User: The target is a nitroreductase family protein from Methanobrevibacter, possibly just one domain of it. The binder is a 90-residue minibinder.

Target: MDKLTFDKLFEGAYYSPSAQNEQDVEFVVLDEKTDEFLDLVYDIIKVEEDQFFRIKEFGEYLKDKSTKKYNPLLWGGKQIILTFSSDKTSAVIANTRVELLAYSLGLGGFYSLFLLKADEIDHIRLMKFFPQINPEKHLYSSFIIGYPKIKFRRTIPHKKINVSYQ

Starting binder: SSSREEAKKKLMEEMEKYLEALEKALKAGNPEEIEKILEKMMSDPALRAFGQEIAQLIQEYLDDPDKSSITPEMVIKEMKQIMKLFLELV

A model of the two together, with the target as the first chain:
């Protein structure tokens, strides 16, 4: 995704009518530094690889990319939108808008929970990678931009959306 | 507040129902049933991020060239931990 497309996405999320009053939500787009960030993340979260076999698979992939067709945490994506805030609710609202705008622009993407685990385990070390971000803020969302490579056959109707008007 | 906690409890109960169905399908070695459950879960906007993590977890299990390295029990344990992590983040 190019810079102009990112600008449109963040403009939509920024001017939405709730989280931006005195909101401390900050976005970081990783692209060129994604590999460096992933090395840091693994070094932090590897302490839990006995609990999560995906963390072990991620470490093996970082050592030898031929062990998997795709990155176990990023799947096929490279660009990551990281969301930092002091308030979890504000981050969730901002990320929901980012996701909806990405889909409206014809982009695919998904959330990664394991990138957030790095902040949970060693917040101080994680925030050293982002010296521009106030270290009192936490990483509350990571949205990976890309097309999912997992295909599930569409043989079952989607859940109906319930809407009431008053 | 209590309204938020009620919504989380309802979400957790629904996630537990999906995980029970997935556990049964994993133990039966039924990949078609696994796919059906995951598609249904991910069709719900409230559960899509959770379902994506579970789908990726199960795909790693299915793609393991030596199945002795990743067992169904390891997958089931990790699904429960992912649910816990998701509920902390929403």
């Amino acid at each position: 995704m190019d810079k102009l497309t990112f600008d449109k996405l963040f403009e939509g999320a920024y001017y939405s009518p709730s989280a931006q009053n005195e909101q401390d939500v900050e976005f970081v787009v990783l692209d060129e530094k994604t590999d460096e960030f992933l090395d840091l993340v693994y070094d932090i979260i590897k302490v839990e690889e006995d609990q999560f076999f995906r963390i072990k698979e991620f470490g093996e992939y970082l050592k030898d990319k031929s062990t998997k067709k795709y990155n176990p945490l990023l799947w096929g994506g490279k660009q990551i939108i990281l969301t930092f805030s002091s308030d979890k609710t504000s981050a969730v609202i901002a990320n929901t808008r980012v996701e909806l705008l990405a889909y409206s622009l014809g982009l695919g993407g998904f959330y990664s929970l394991f990138l957030l685990k790095a902040d949970e385990i060693d917040h101080i070390r994680l925030m050293k990678f982002f010296p521009q971000i106030n270290p009192e803020k936490h990483l509350y969302s990571s949205f990976i931009i890309g097309y999912p490579k997992i295909k599930f056959r569409r043989t079952i109707p989607h859940k109906k959306i319930n809407v009431s008007y008053q | 507040s209590s309204s938020r906690e009620e919504a989380k409890k309802k979400l957790m109960e629904e996630m537990e129902k999906y995980l029970e169905a997935l556990e049964k399908a994993l133990k039966a070695g039924n990949p078609e049933e696994i796919e059906k459950i995951l598609e249904k879960m991910m069709s719900d906007p409230a559960l899509r991020a959770f379902g994506q993590e579970i789908a990726q977890l199960i795909q790693e299990y299915l793609d393991d060239p030596d199945k002795s390295s990743i067992t169904p029990e390891m997958v089931i344990k990790e699904m429960k931990q992912i649910m816990k992590l998701f509920l902390e983040l929403v």

What is the site like?

Advisor: It spans the target's helices and loops around F52, F53, R54 and W75, the stretch from F110 to E120, and a loop carrying F152. Nothing here is measured in a lab: structures and effects alike are computed. Each round changes the template, the best binder so far, and is judged against it.

User: How would binding shift with E to M at position 14 and Q to I at position 52?

Advisor: It would likely weaken, and the model cannot place the variant reliably. E14, in the binder's helix 1, has no lasting target contact, while Q52 in helix 3 rests on target F110. That makes position 52 the likelier cause, though the pair cannot be separated. Neither change is kept.

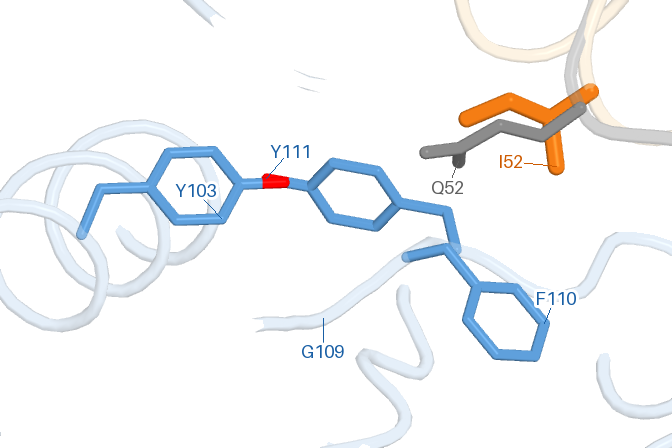
Q to I at position 52 near target F110 and Y111, with the old side chain gray, the new one orange and target residues blue. Throughout, dashed lines are the polar contacts of just the one model drawn; the text follows the consensus of the predictions, so the two can differ.

User: Does I to F at position 82 strengthen the hold?

Advisor: No, predicted binding stays roughly where it is. Both side chains lie against target F114 from helix 4, so the ring seems to repeat an existing hydrophobic contact. The template keeps I82.

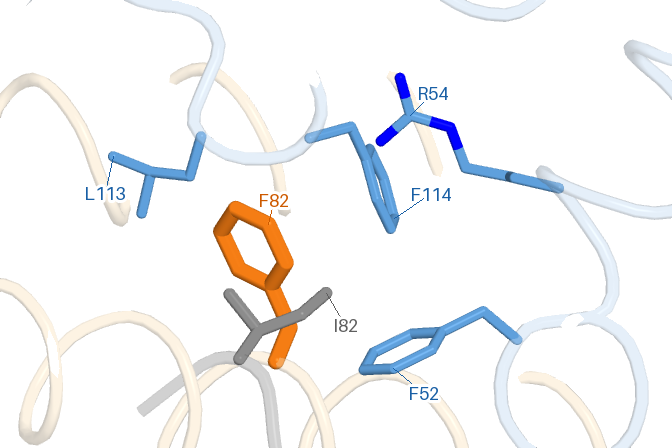
I to F at position 82, with target F52 and F114.

User: What is the effect of E to F at position 35 with E to S at position 53?

Advisor: Negative, the prediction says, with no dependable pose. E35 in helix 2 leans on target F152. E53 in helix 3 forms a salt bridge with target R54 and hydrogen-bonds to target L113's backbone. Serine is short and uncharged, which may explain the loss, but position 35 changes too. Both are dropped.

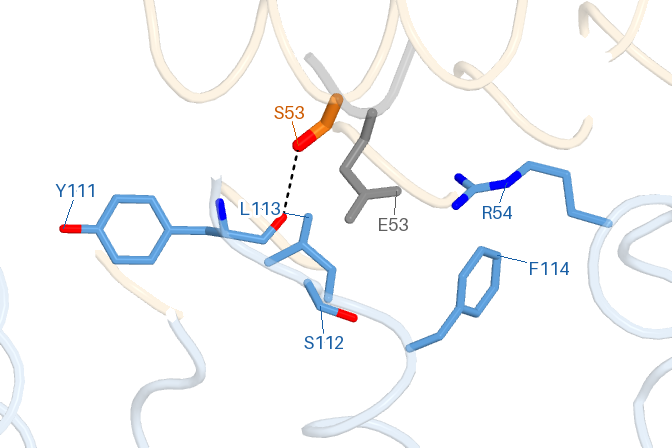
E to S at position 53, with target R54 and L113.

User: Rate D to N at position 44 with R to K at position 48: helps, hurts or neutral?

Advisor: Neutral, as modelled. Loop position 44 loses its salt bridge to target K159. In helix 3, K48 preserves the bridge to target E99 and adds a hydrogen bond to target Y103. Loss and gain may cancel, and the template stands.

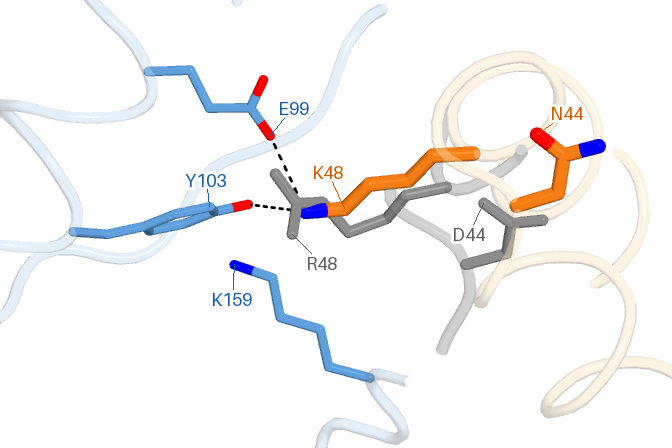
D to N at position 44 and R to K at position 48, with target E99, Y103 and K159.

User: Does Q to N at position 81 with L to F at position 89 enhance affinity?

Advisor: Yes, predicted affinity is enhanced. Both lie in helix 4. The shorter N81 stays against target F52 and gains a hydrogen bond to target Q51's backbone, while F89 offers target L116 a broader hydrophobic face. Either could be responsible, and both enter the template.

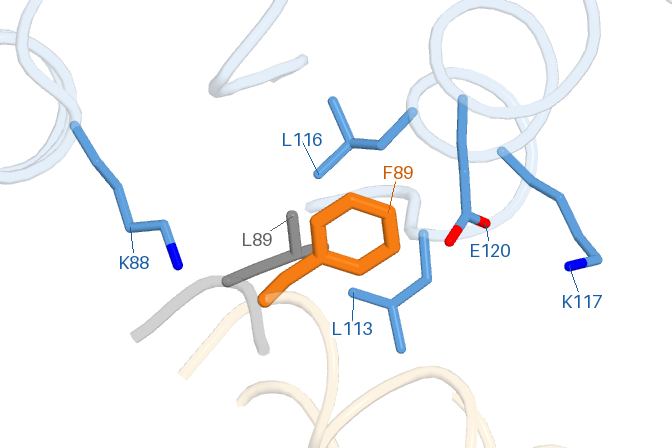
L to F at position 89, with target L113, L116 and E120.

User: Is E to S at position 39 favourable or unfavourable?

Advisor: Neither; it looks neutral in the model. In this template, E39 in helix 2 touches target F152 and R153 and hydrogen-bonds to the latter's backbone. Serine only grazes target I156, so those contacts appear dispensable. The change is not adopted.

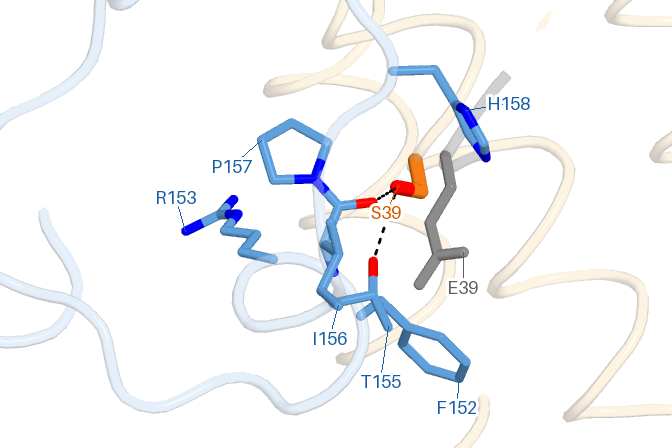
E to S at position 39, with target F152, R153 and I156.

User: How would binding shift with I to L at position 82?

Advisor: It would probably strengthen. Here I82 contacts target F52, whereas leucine reaches both F52 and F114. The binder's E78 also gains a salt bridge to target R54. Since phenylalanine made no difference on the earlier template, shape seems to count more than bulk. L82 is carried forward.

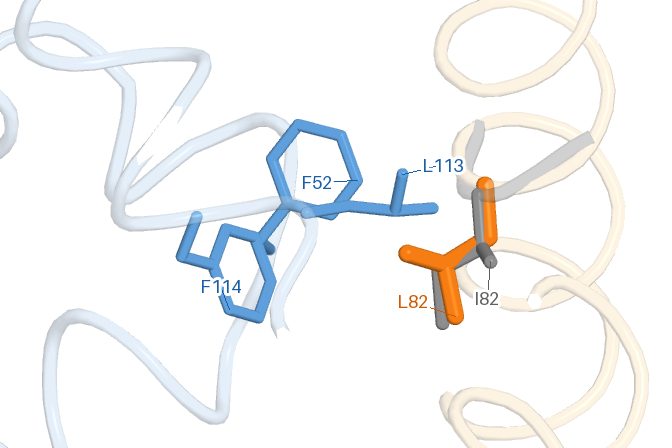
I to L at position 82, with target F52 and F114.

User: Does E to V at position 35 strengthen the hold?

Advisor: No, computed binding is about level. Valine gives up helix 2's contact from this position to target F152 at little apparent cost. That points tentatively to position 53 as the cause when 35 and 53 change together. E35 stays.

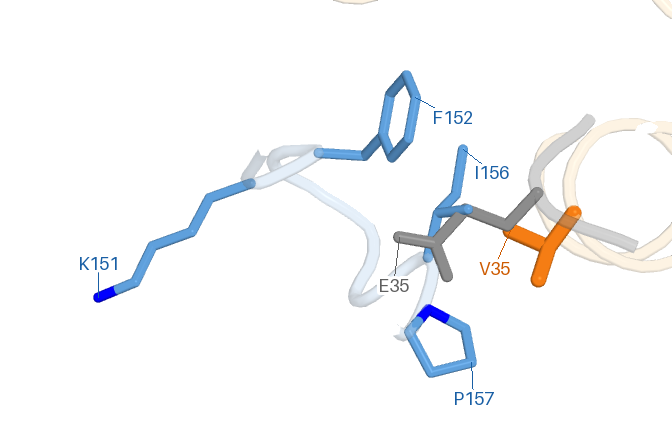
E to V at position 35, with target F152.

User: What does A to R at position 55 do?

Advisor: Neutral, by prediction. A55 in helix 3 only brushes target F152, and the long arginine finds no stable partner. The template is unchanged.

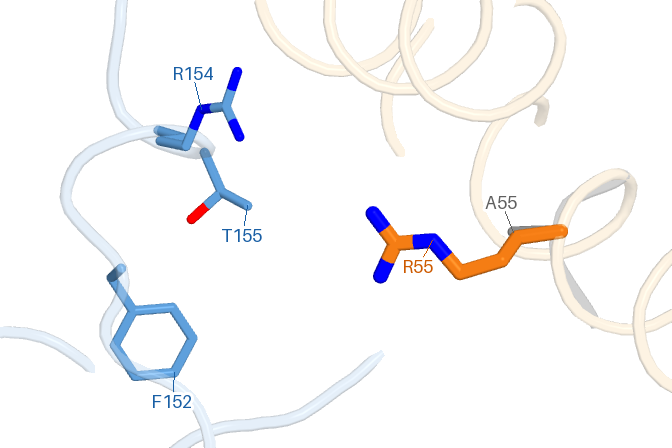
A to R at position 55, with target F152 and R154.

User: Does I to L at position 70 with L to F at position 85 help or hurt?

Advisor: The predicted effect is neutral. Loop position 70 touches target F53 either way. In helix 4, F85 extends from target L113 to L116, K117 and E120, but the binder's E78 loses its bridge to target R54 and V75 leaves target F53. Those losses may offset the wider contact. Neither change is kept.

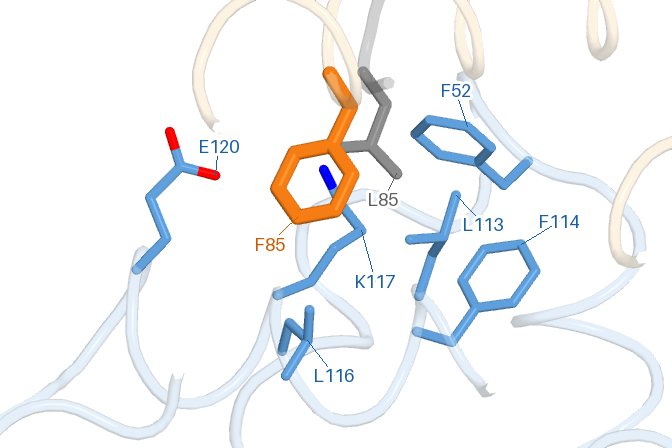
L to F at position 85, with target L113, L116, K117 and E120.

User: Does D to R at position 44 with E to R at position 78 enhance affinity?

Advisor: No, predicted affinity is greatly diminished, and no reliable pose emerges. D44 has no lasting contact in this template. E78, in helix 4, nestles against target F52, F53 and R54, hydrogen-bonding to the backbone of the last two and pairing with R54's charge. Arginine there would set positive against positive, a plausible cause, though the changes are not tested apart. Both are discarded.

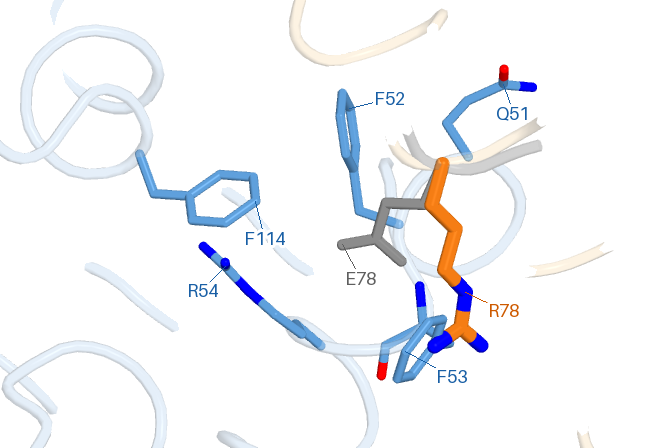
E to R at position 78, laid onto the template's pose, with target F52, F53 and R54.

User: Is L to A at position 57 with L to M at position 85 favourable?

Advisor: Strongly favourable, in the prediction. A57 in helix 3 keeps target F53 but releases R54. M85 reaches beyond target L113 to F52, F114 and K117, and the binder's E53 newly touches target F114. Flexible methionine may fit this hydrophobic patch well, and alanine may let helix 3 settle closer. The credit cannot be divided, and both join the template.

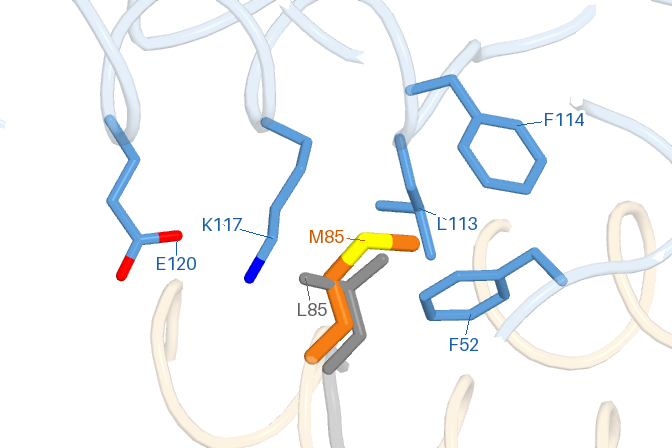
L to M at position 85, with target F52, L113, F114 and K117.

User: How would binding shift with N to Q at position 81 and V to E at position 90?

Advisor: It would likely weaken. Q81 still touches target Q51 and F52 but loses the hydrogen bonds to Q51. At the binder's tail, E90 loses a backbone hydrogen bond to target K88. Asparagine's length may suit Q51 better, though either change could be the cause. N81 and V90 remain.

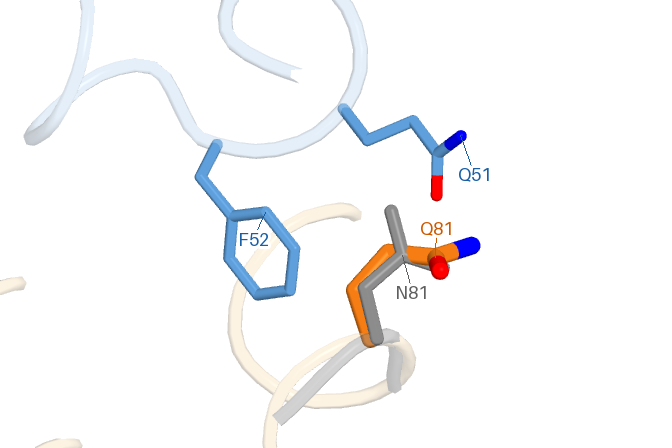
N to Q at position 81, with target Q51 and F52.

User: Does E to Y at position 60 strengthen the hold?

Advisor: Yes, it is predicted to strengthen binding. E60 in helix 3 pairs with target K68 but sits near the like-charged target E57. Tyrosine gives up that salt bridge and a contact with target R54, lies against target F53, P72 and W75, and hydrogen-bonds to E57. Replacing repulsion with a hydrogen bond and aromatic packing probably explains the gain. Y60 goes into the template.

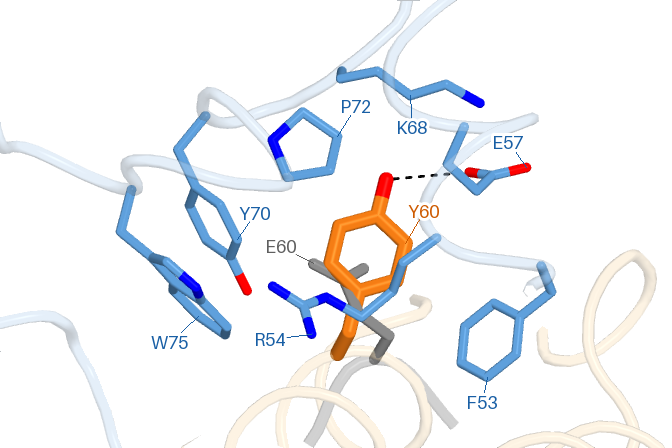
E to Y at position 60, with target F53, E57, K68, P72 and W75.

User: What is the effect of S to K at position 69?

Advisor: Neutral, as computed. This loop serine has no regular target partner. Lysine lands near target K68, a like charge, but an exposed, flexible side chain can probably accommodate that. S69 stays.

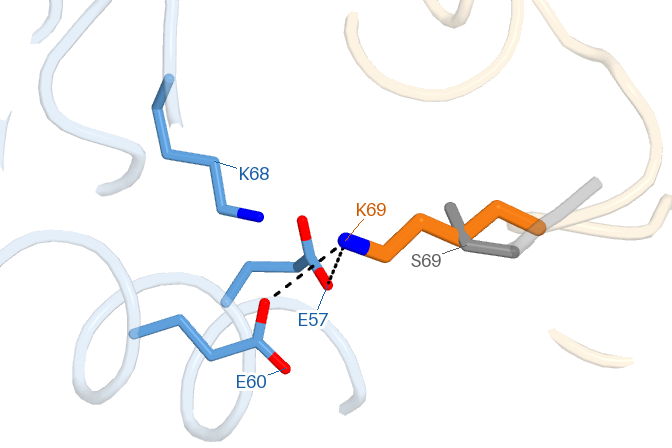
S to K at position 69, with target E57 and K68.

User: Rate M to L at position 42.

Advisor: Neutral in the model. M42 in helix 2 skims target F152 and P157, while leucine rests on target I156, apparently an even trade. The template keeps M42.

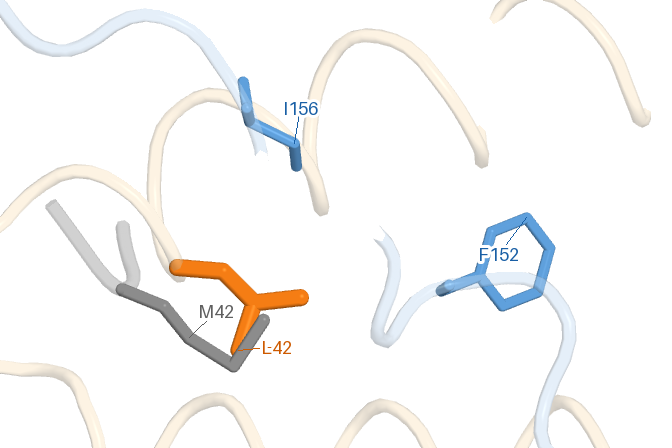
M to L at position 42, with target F152 and I156.

User: Which design comes out best overall?

Advisor: The one carrying A57, Y60, N81, L82, M85 and F89. It is predicted to bind far better than the start, with a confidently modelled interface.

Final binder: SSSREEAKKKLMEEMEKYLEALEKALKAGNPEEIEKILEKMMSDPALRAFGQEIAQAIQYYLDDPDKSSITPEMVIKEMKNLMKMFLEFV

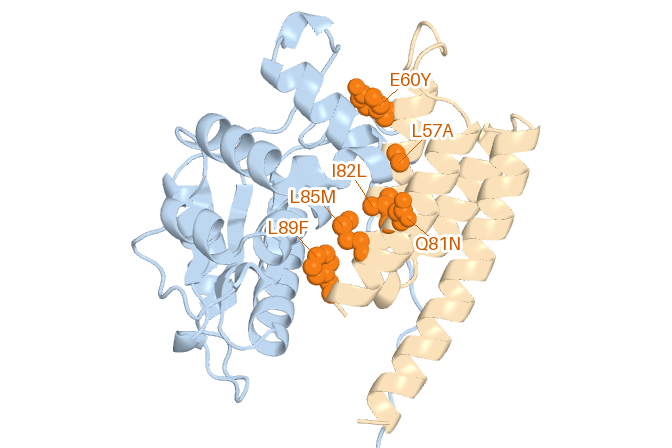
The whole final complex, with the target pale blue, the binder pale orange and side chains that differ from the start as orange spheres.

User: What does this target want from a binder?

Advisor: The predictions favour an interface carried by the binder's helices 3 and 4. They favour leucine at 82 and methionine at 85 against target F52 and F114, with M85 also covering L113, and tyrosine at 60 between target F53, E57 and W75. Small alanine at 57 faces target F53, short polar asparagine at 81 bonds to target Q51, and phenylalanine at 89 covers target L116. Support for 57, 81, 85 and 89 comes only from paired changes.

They also favour keeping glutamates at 53 and 78 beside target R54, and glutamine at 52 on target F110, again on paired evidence. Avoid a positive charge at 78, an acid at 60 next to target E57, and the assumption that more bulk or more contacts must help. Changes at 35, 39, 42, 55 and 69, toward the edges of the site, leave predicted binding about the same when made alone.